Edits to a nanobody against a VOC domain-containing protein

The target is a VOC domain-containing protein from Sphingomonadaceae, and the sequence used may be one domain of it. The site spans several strands, a loop and a helix. Every structure and binding outcome here is computed, and none is measured.

Target sequence: MARYGALLGLSNWKRMDTDYVGRYRDSQGRIANRNAFAPWGAIHLEMIEPGVGDGNAKEWLRTRGEGIFHVGVATDDVRDRPLEADVIFEVLSQRQPDGSTAIVHLDTVTALGFFVELTWRPMAQRLDDWVRSAID

Starting nanobody: QVQLVESGGGLVQPGGSLRLSCVDSRSISDYPSMNWYRQAPGKERELVAALITGEPPYYADSVKGRFTISRDNAKNTVYLQMRDLKPEDTAVYYCNLREWFVIGNSPWGQGTQVTVSS

Modelled complex:
């Protein structure tokens, strides 16, 4: 956190520990991470320290080390995905109103150099609002 | 403020069974996931089972095949049926209704003690 904050001129970090059920490469499991967030202009930076469970963040850290591994995109429906990318990771504990998954990572590293995270827009907006708020 | 009330714990011999209940003051159908956690003395709280809308239930490896999570929407109740209990299942059990970004703000009840005699 402090290294990237200093390098990028970021401040006002907020911490959030996550604990949820995910699916990685068709295997359901508990995911528990330590996260931190900071506003970054019109977007925010999310830092993830992987903990319990298997996921693409942990595999990235093990094989490539620290760095930016995914970019988030808000969408009206997470199921509207690029034709050339499959879902590699799902946050199963978070659901859109119809019961489908609200947060997924697309298998886009070969094409783009990073994973694309699709997040249901109301949830993405709520997170960004929290990151930018003076409280909480 | 949401208030969760866990019940059904107690003292049981190894091999025995208990059914835990979790009742919420609001409709349980309003939550995308409903979870049972446990915490033994000196250990971190661990996720034991979860009901997830639109998905098969999750179970920790240590309880798979022995525990069953279910719900009764008419009674606003989530259950954890525990069978073939072992001393290592001794813990305080908590239910929790959660979305990932509110983990620190998710309501916790007082929990219910399960003790499996050794």
């Amino acid at each position: 956190m402090a290294r990237y904050g200093a390098l990028l001129g970021l401040s006002n970090w907020k911490r959030m520990d996550t604990d949820y059920v995910g699916r990685y490469r068709d295997s359901q499991g508990r995911i528990a991470n330590r996260n931190a967030f900071a506003p970054w202009g019109a977007i925010h930076l999310e830092m993830i320290e992987p903990g319990v469970g298997d996921g693409n963040a942990k595999e990235w850290l093990r094989t490539r080390g620290e760095g930016i591994f995914h970019v988030g995109v808000a969408t009206d429906d997470v199921r509207d995905r690029p034709l050339e990318a499959d879902v590699i990771f799902e946050v199963l504990s978070q659901r859109q109103p119809d019961g489908s998954t609200a947060i997924v990572h697309l298998d886009t590293v070969t094409a783009l150099g990073f994973f694309v995270e699709l997040t249901w827009r109301p949830m993405a907006q709520r997170l960004d609002d929290w990151v930018r708020s003076a409280i909480d | 403020q949401v208030q969760l009330v866990e019940s059904g714990g107690g003292l049981v011999q190894p091999g025995g069974s208990l059914r835990l209940s979790c009742v919420d003051s609001r409709s349980i159908s309003d939550y995308p996931s409903m979870n049972w956690y446990r915490q033994a003395p000196g250990k971190e709280r661990e996720l034991v089972a979860a009901l997830i809308t639109g998905e098969p239930p999750y179970y920790a490896d240590s309880v798979k095949g022995r525990f069953t999570i279910s719900r009764d929407n008419a009674k606003n109740t989530v259950y954890l049926q525990m069978r073939d209990l072992k001393p290592e299942d001794t813990a305080v059990y908590y239910c929790n209704l959660r979305e990932w970004f509110v983990i620190g703000n998710s309501p916790w009840g007082q929990g219910t003690q399960v003790t499996v005699s050794s």

Numbering is sequential along each chain, not by an antibody scheme. At the start, the binder's CDR1 rests on the target loop at Ser93 and Arg95. CDR2 covers target Val21, Leu92 and the stretch from Gln28 to Arg30, and its Glu55 pairs with target Arg23 and Arg95. In CDR3, Phe101 meets Arg126 on the target helix. All edits are to the binder, and each round is compared with the parent sequence, the best design so far.

Round 1 modifies the binder through S33N/T53V, and its predicted affinity rises. In CDR1, Asn33 lies against target Ser93 as the serine did. In CDR2, Val53 keeps the backbone hydrogen bond to target Arg95 and adds packing against Arg95 and Gly99. Swapping a hydroxyl for a methyl plausibly suits the arginine's aliphatic stem, though the two edits are not separated. Both carry forward.

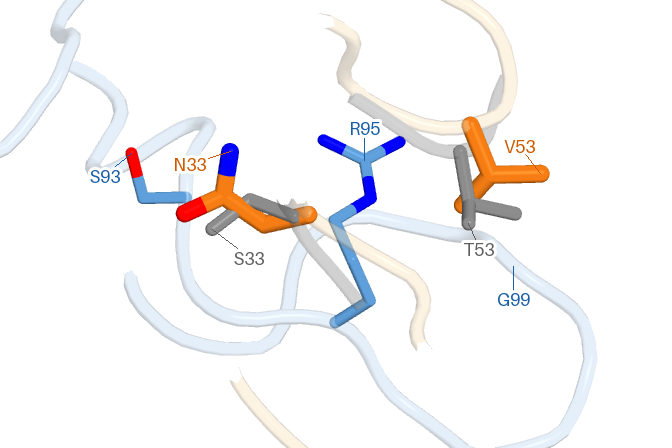
T53V and S33N beside target Ser93, Arg95 and Gly99, with old side chains gray, new ones orange and target residues blue. The close-ups each come from a single predicted structure, whose polar contacts are dashed; the description keeps to bonds found in a majority of the models.

With N33D/I103P in round 2, predicted binding comes out weaker than for the parent sequence. Asp33 adds a hydrogen bond to the target's Arg95 backbone. In CDR3, however, Ile103 lay across target Arg126, Leu127 and Trp130, whereas proline reaches only Met16 and Trp130. Poorer cover of this largely hydrophobic patch may outweigh the new bond.

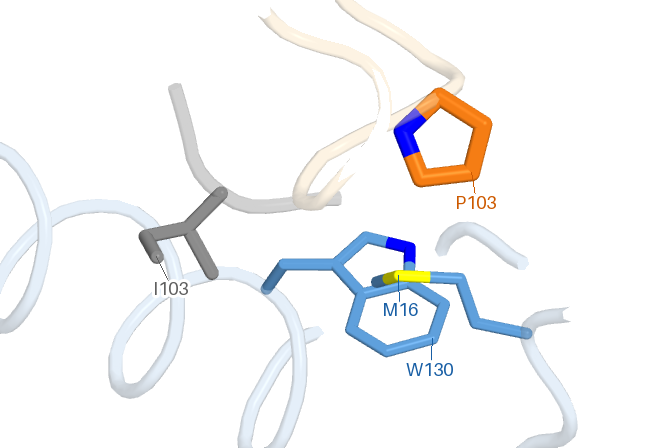
I103P with target Met16 and Trp130, the old binder laid onto the new pose.

In round 3, V53F/Y58F/R98G weakens the predicted association. Phe53 keeps its backbone bond but stops packing against target Arg95, and Phe58 in CDR2 retains target Val21, Gly29 and Arg30 while losing Gln28. In CDR3, Gly98 gives up the arginine's hydrogen bond to the target's Asp19 backbone and only grazes Ser93. Removing that long side chain may leave a gap.

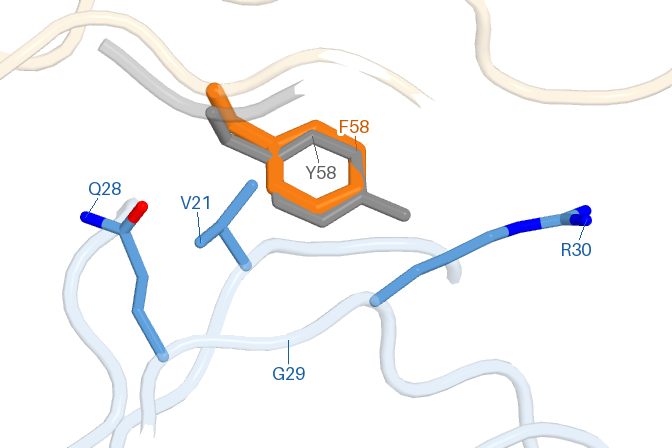
Y58F with target Val21, Gln28, Gly29 and Arg30.

Round 4's E55L/F101I is likely neutral for predicted binding, and the parent sequence stays. Leu55 forfeits the salt bridges to target Arg23 and Arg95 but packs against Leu92 and Arg95, and it removes a negative charge near target Glu90. Ile101 keeps target Trp120 and Arg126, exchanging Met123 for Pro122. Either the effects offset each other or both positions tolerate an aliphatic residue.

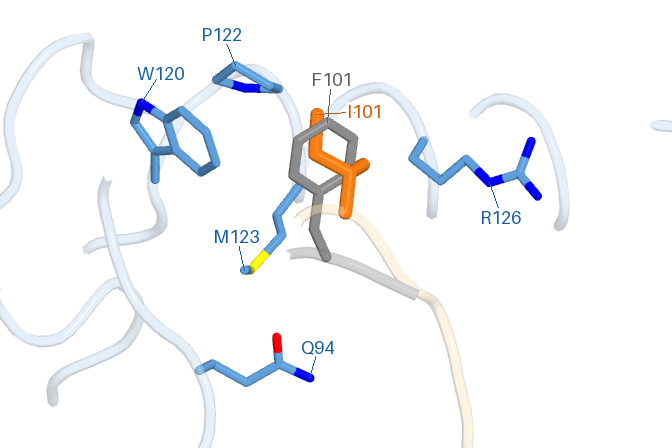
F101I with target Trp120, Pro122, Met123 and Arg126.

What the I52L/Y58H/G104S variant of round 5 does to predicted binding is reduce it sharply. No reliable pose emerges, so only the old contacts offer clues. Binder Ile52 sat against target Val21, Leu92 and Arg95, and Tyr58 also covered Val21. Different branching and a more polar ring may fit that surface badly, while serine could restrict the CDR3 backbone at Gly104, which skimmed target Met16.

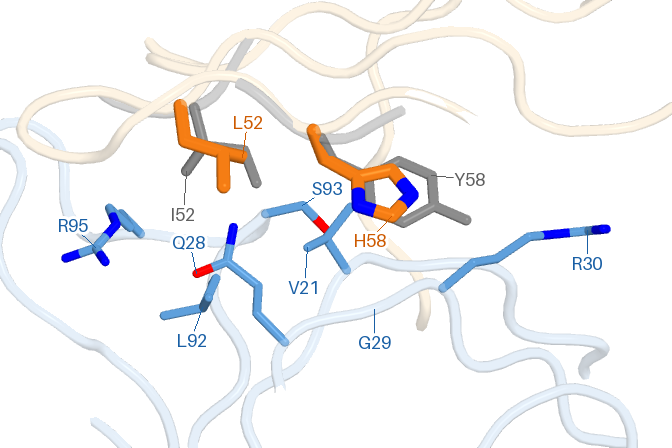
I52L and Y58H with target Val21, Arg30, Leu92 and Arg95.

Round 6 introduces N33Y/A50T/R98E, and predicted affinity falls steeply. The binder adopts a different pose. Tyr33 leaves target Ser93 for Arg95, bonding to its backbone, and Thr50 in CDR2 brushes Arg95 where alanine brushed Val21. Glu98 loses the bond to the target's Asp19 backbone. Glutamate cannot donate that hydrogen bond and may be repelled by the aspartate.

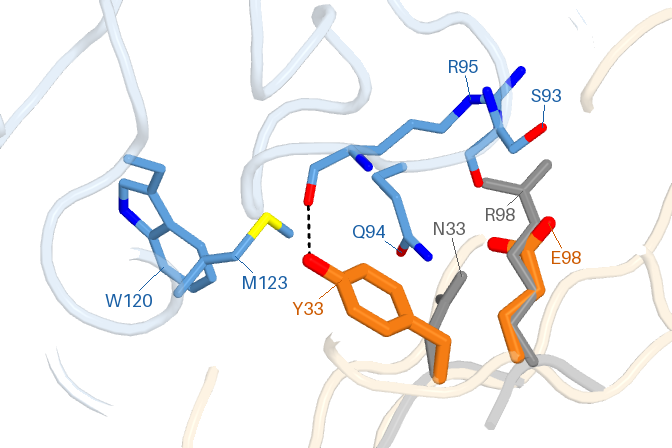
N33Y and R98E with target Ser93, Gln94 and Arg95, the old binder laid onto the new pose.

With V53D/P57V/Y58F in round 7, modelled binding is weaker. Asp53 still touches target Arg95 but loses the backbone bond. Val57 gains contact with target Val21 and a backbone bond to Gln28, which Phe58 no longer reaches. The pose shifts, giving CDR3 new contacts but parting binder Pro32, Asn33 and Ile52 from target Arg95, Ser93 and Val21, respectively. Those losses may be the greater effect.

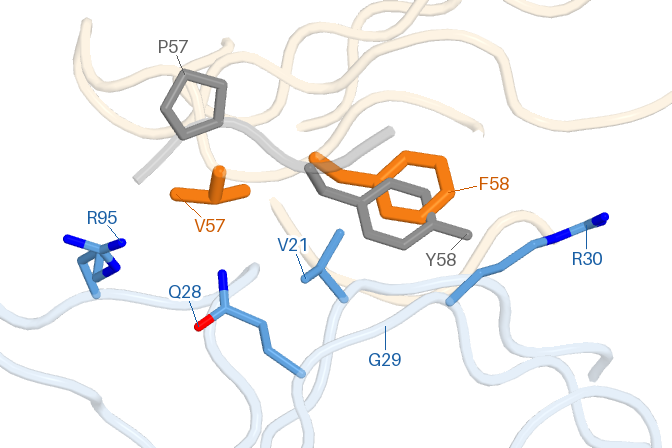
Y58F and P57V with target Val21, Gln28, Gly29 and Arg30.

Relative to the parent sequence, round 8's P32D/E99T/S106G strengthens the predicted association. In CDR3, Thr99 makes a backbone hydrogen bond to target Gln94, where glutamate had no stable partner. Asp32 in CDR1 drops the proline's contact with target Arg95, and position 106 has no lasting contact before or after. Binder Tyr31 now meets target Asp98 and Gly99, and Leu47 bonds to Asp19, though Ile52 and Val53 stop packing against Arg95. The gain may come from reseating the loops, and all three edits carry forward.

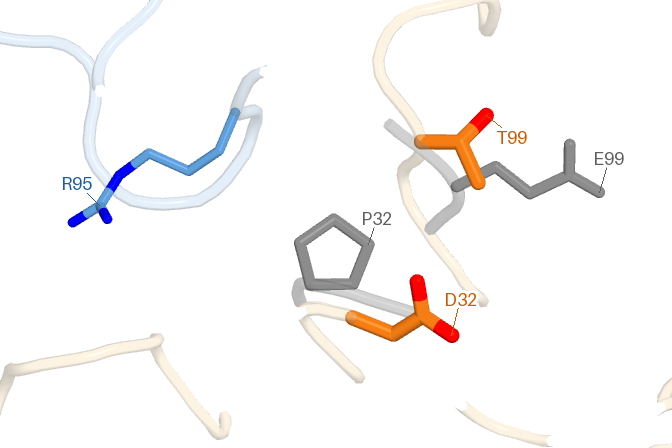
P32D and E99T with target Arg95.

Round 9's Y58D/I103E/N105H is predicted to be highly detrimental to binding. The complex has no trustworthy pose. Carboxylates replace the binder's ring on target Val21 and its isoleucine on Met16, Leu127 and Trp130, and burying charge there is probably costly. Histidine also replaces Asn105 in CDR3, which lay against target Thr18 and Asp19 and bonded to the Asp19 backbone.

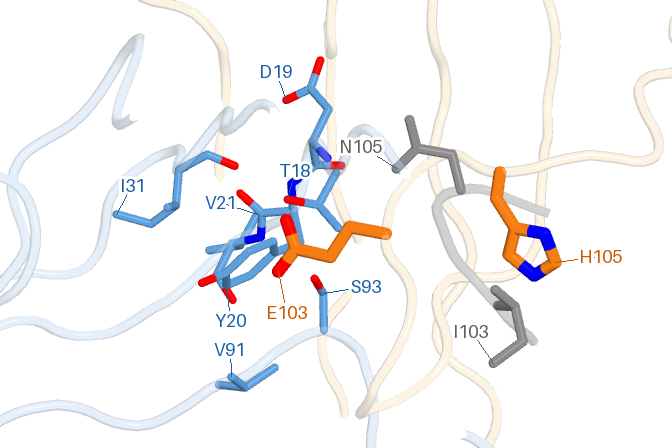
I103E and N105H with target Thr18, Asp19, Tyr20 and Val21, the variant laid onto the earlier design's pose.

The I52M/P56F variant of round 10 greatly reduces predicted binding. Again the binder cannot be placed with confidence. Methionine is longer and more flexible than the isoleucine that fitted target Val21 and Leu92, and phenylalanine removes a rigid proline whose backbone bonded to target Gln28. Either could upset the shape of CDR2.

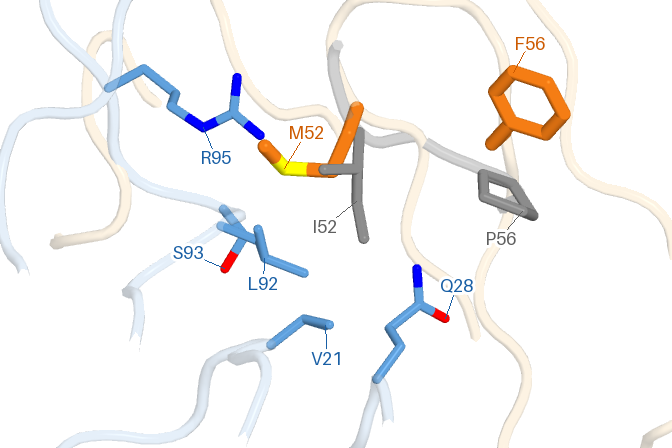
I52M and P56F with target Val21, Gln28 and Leu92, the variant laid onto the earlier design's pose.

Round 11 brings in N33I/N105S, and predicted affinity drops markedly. Ile33 still lies against target Ser93, but Ser105 holds none of the asparagine's contacts with target Thr18 and Asp19. Serine may be too short to reach that strand's backbone. The contacts that binder Tyr31 and Leu47 gained in round 8 also vanish.

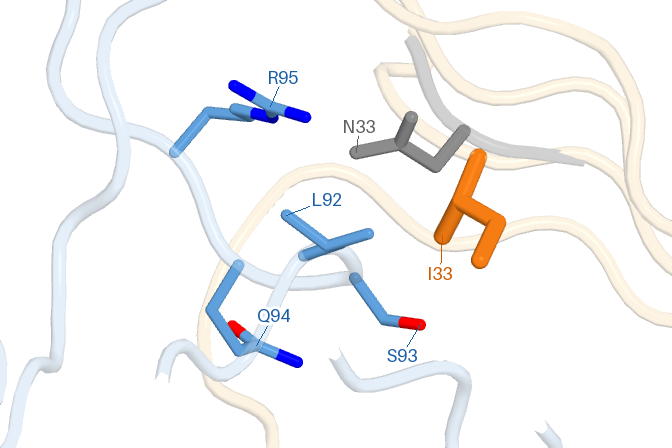
N33I with target Leu92, Ser93, Gln94 and Arg95.

With E55Y/Y58N/F101L in round 12, computed binding comes out far weaker. There is no dependable pose to inspect. The edits remove the binder's salt bridge to target Arg23, its ring over Val21 and Arg30, and its ring on Arg126. Since positions 55 and 101 accepted other residues together in round 4, Asn58 is the natural suspect, though tyrosine could be too bulky at 55.

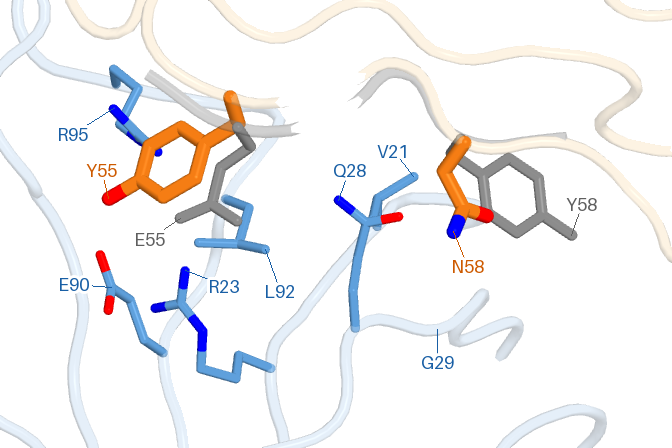
Y58N and E55Y with target Val21, Arg23, Glu90 and Leu92, the variant laid onto the earlier design's pose.

In round 13, W100Y/I103V/N105D severely weakens the predicted association. In CDR3, Trp100 nestled among target Pro97, Trp120, Pro122 and Met123, but tyrosine moves to the target's Thr18, Tyr20, Val91 and Ile103 and bonds to Glu46. Val103 keeps target Met16 and Trp130 but loses Arg126 and Leu127. Asp105, unable to donate the amide's hydrogen bond, loses target Asp19. CDR3 appears to lose its usual anchorage.

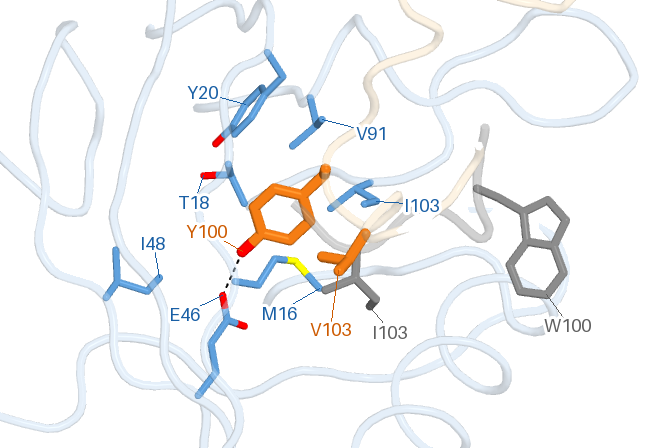
W100Y and I103V with target Met16, Thr18, Tyr20 and Glu46, the old binder laid onto the new pose.

Round 14's N33S/Y58F/R98M is likely beneficial for predicted binding. The restored Ser33 hydrogen-bonds to the target's Ser93 backbone, and Phe58 adds target Gly29 to Val21 and Arg30. Met98 gives up the bond to target Asp19 but lies against Tyr20, Ser93 and Gln94, perhaps filling space that glycine and glutamate did not. Binder Asp32 now engages target Gln94 and Arg95. Y58F also appeared in two weaker variants, so its own contribution is uncertain. All three edits carry forward.

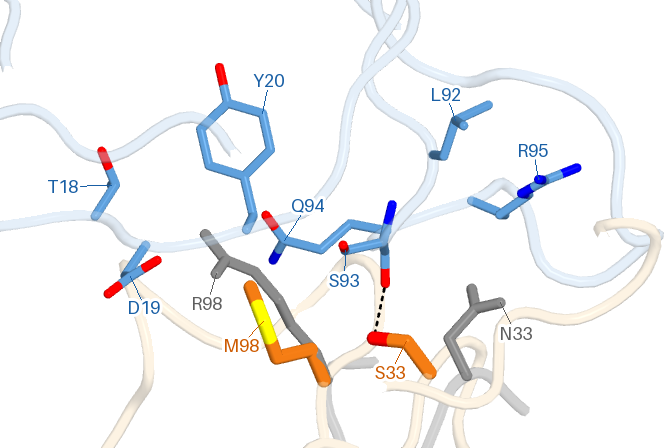
R98M and N33S with target Tyr20, Ser93, Gln94 and Arg95.

The V53W/N105S variant of round 15 reduces predicted binding substantially. Trp53 keeps the backbone bond and spreads over target Arg95, Pro97, Asp98 and Gly99. Yet Ser105 loses the Asp19 backbone bond and only skims target Asp17, and binder Ser33 and Tyr37 lose their bonds to the target backbone. The echo of round 11 points toward N105S, without isolating it.

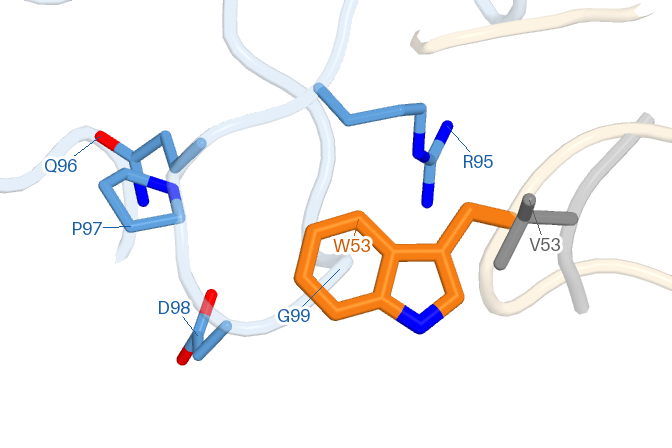
V53W with target Arg95, Pro97, Asp98 and Gly99.

Round 16 applies S33G/I52P/G104S, and predicted affinity falls a long way. No credible pose results. Glycine removes the hydroxyl beside target Ser93, and proline replaces the isoleucine on target Val21 and Leu92, possibly distorting CDR2. Serine again replaces Gly104, which lies close to target Met16, Asp17, Thr18 and Gln94 and may have little room to grow.

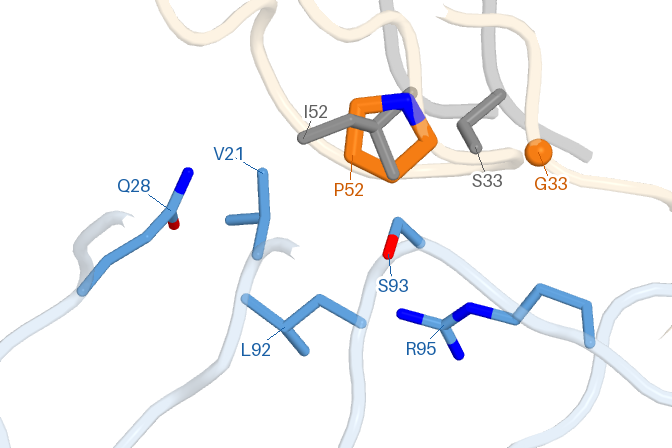
I52P and S33G with target Val21, Leu92 and Ser93.

The best design overall comes from round 14 and differs from the start by P32D/T53V/Y58F/R98M/E99T/S106G. Its predicted binding is far stronger than the start's, and its interface is modelled with confidence.

Final sequence: QVQLVESGGGLVQPGGSLRLSCVDSRSISDYDSMNWYRQAPGKERELVAALIVGEPPFYADSVKGRFTISRDNAKNTVYLQMRDLKPEDTAVYYCNLMTWFVIGNGPWGQGTQVTVSS

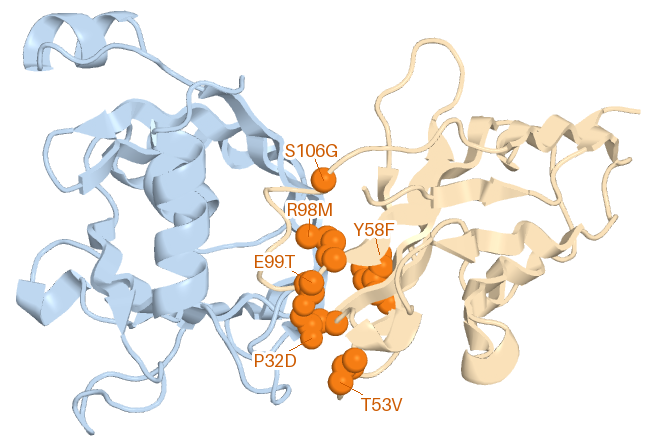
The whole final complex, with the target pale blue, the binder pale orange and side chains that differ from the start as orange spheres.

The predictions favor a binder that combines hydrophobic cover with hydrogen bonds to the target's backbone, although no edit was tested alone. In CDR2, they favor Ile52 on target Val21 and Leu92, and phenylalanine or tyrosine at 58 over Val21 and Arg30. In CDR3, they favor Trp100 by target Trp120 and Met123, Ile103 across Met16, Leu127 and Trp130, and Asn105 reaching the Asp19 backbone. Along the target loop from Ser93 to Arg95, the preferred set is the binder's Asp32, a small polar Ser33, a compact Val53, a long uncharged Met98 and Thr99. Positions 55 and 101 look more forgiving.

The predictions argue against histidine, asparagine or aspartate at binder position 58, glycine or glutamate at 98, and a smaller or charged residue at 103. Every variant that replaces Ile52, Gly104 or Asn105 is predicted to bind far more weakly, so these are best kept until single edits show which of them matter.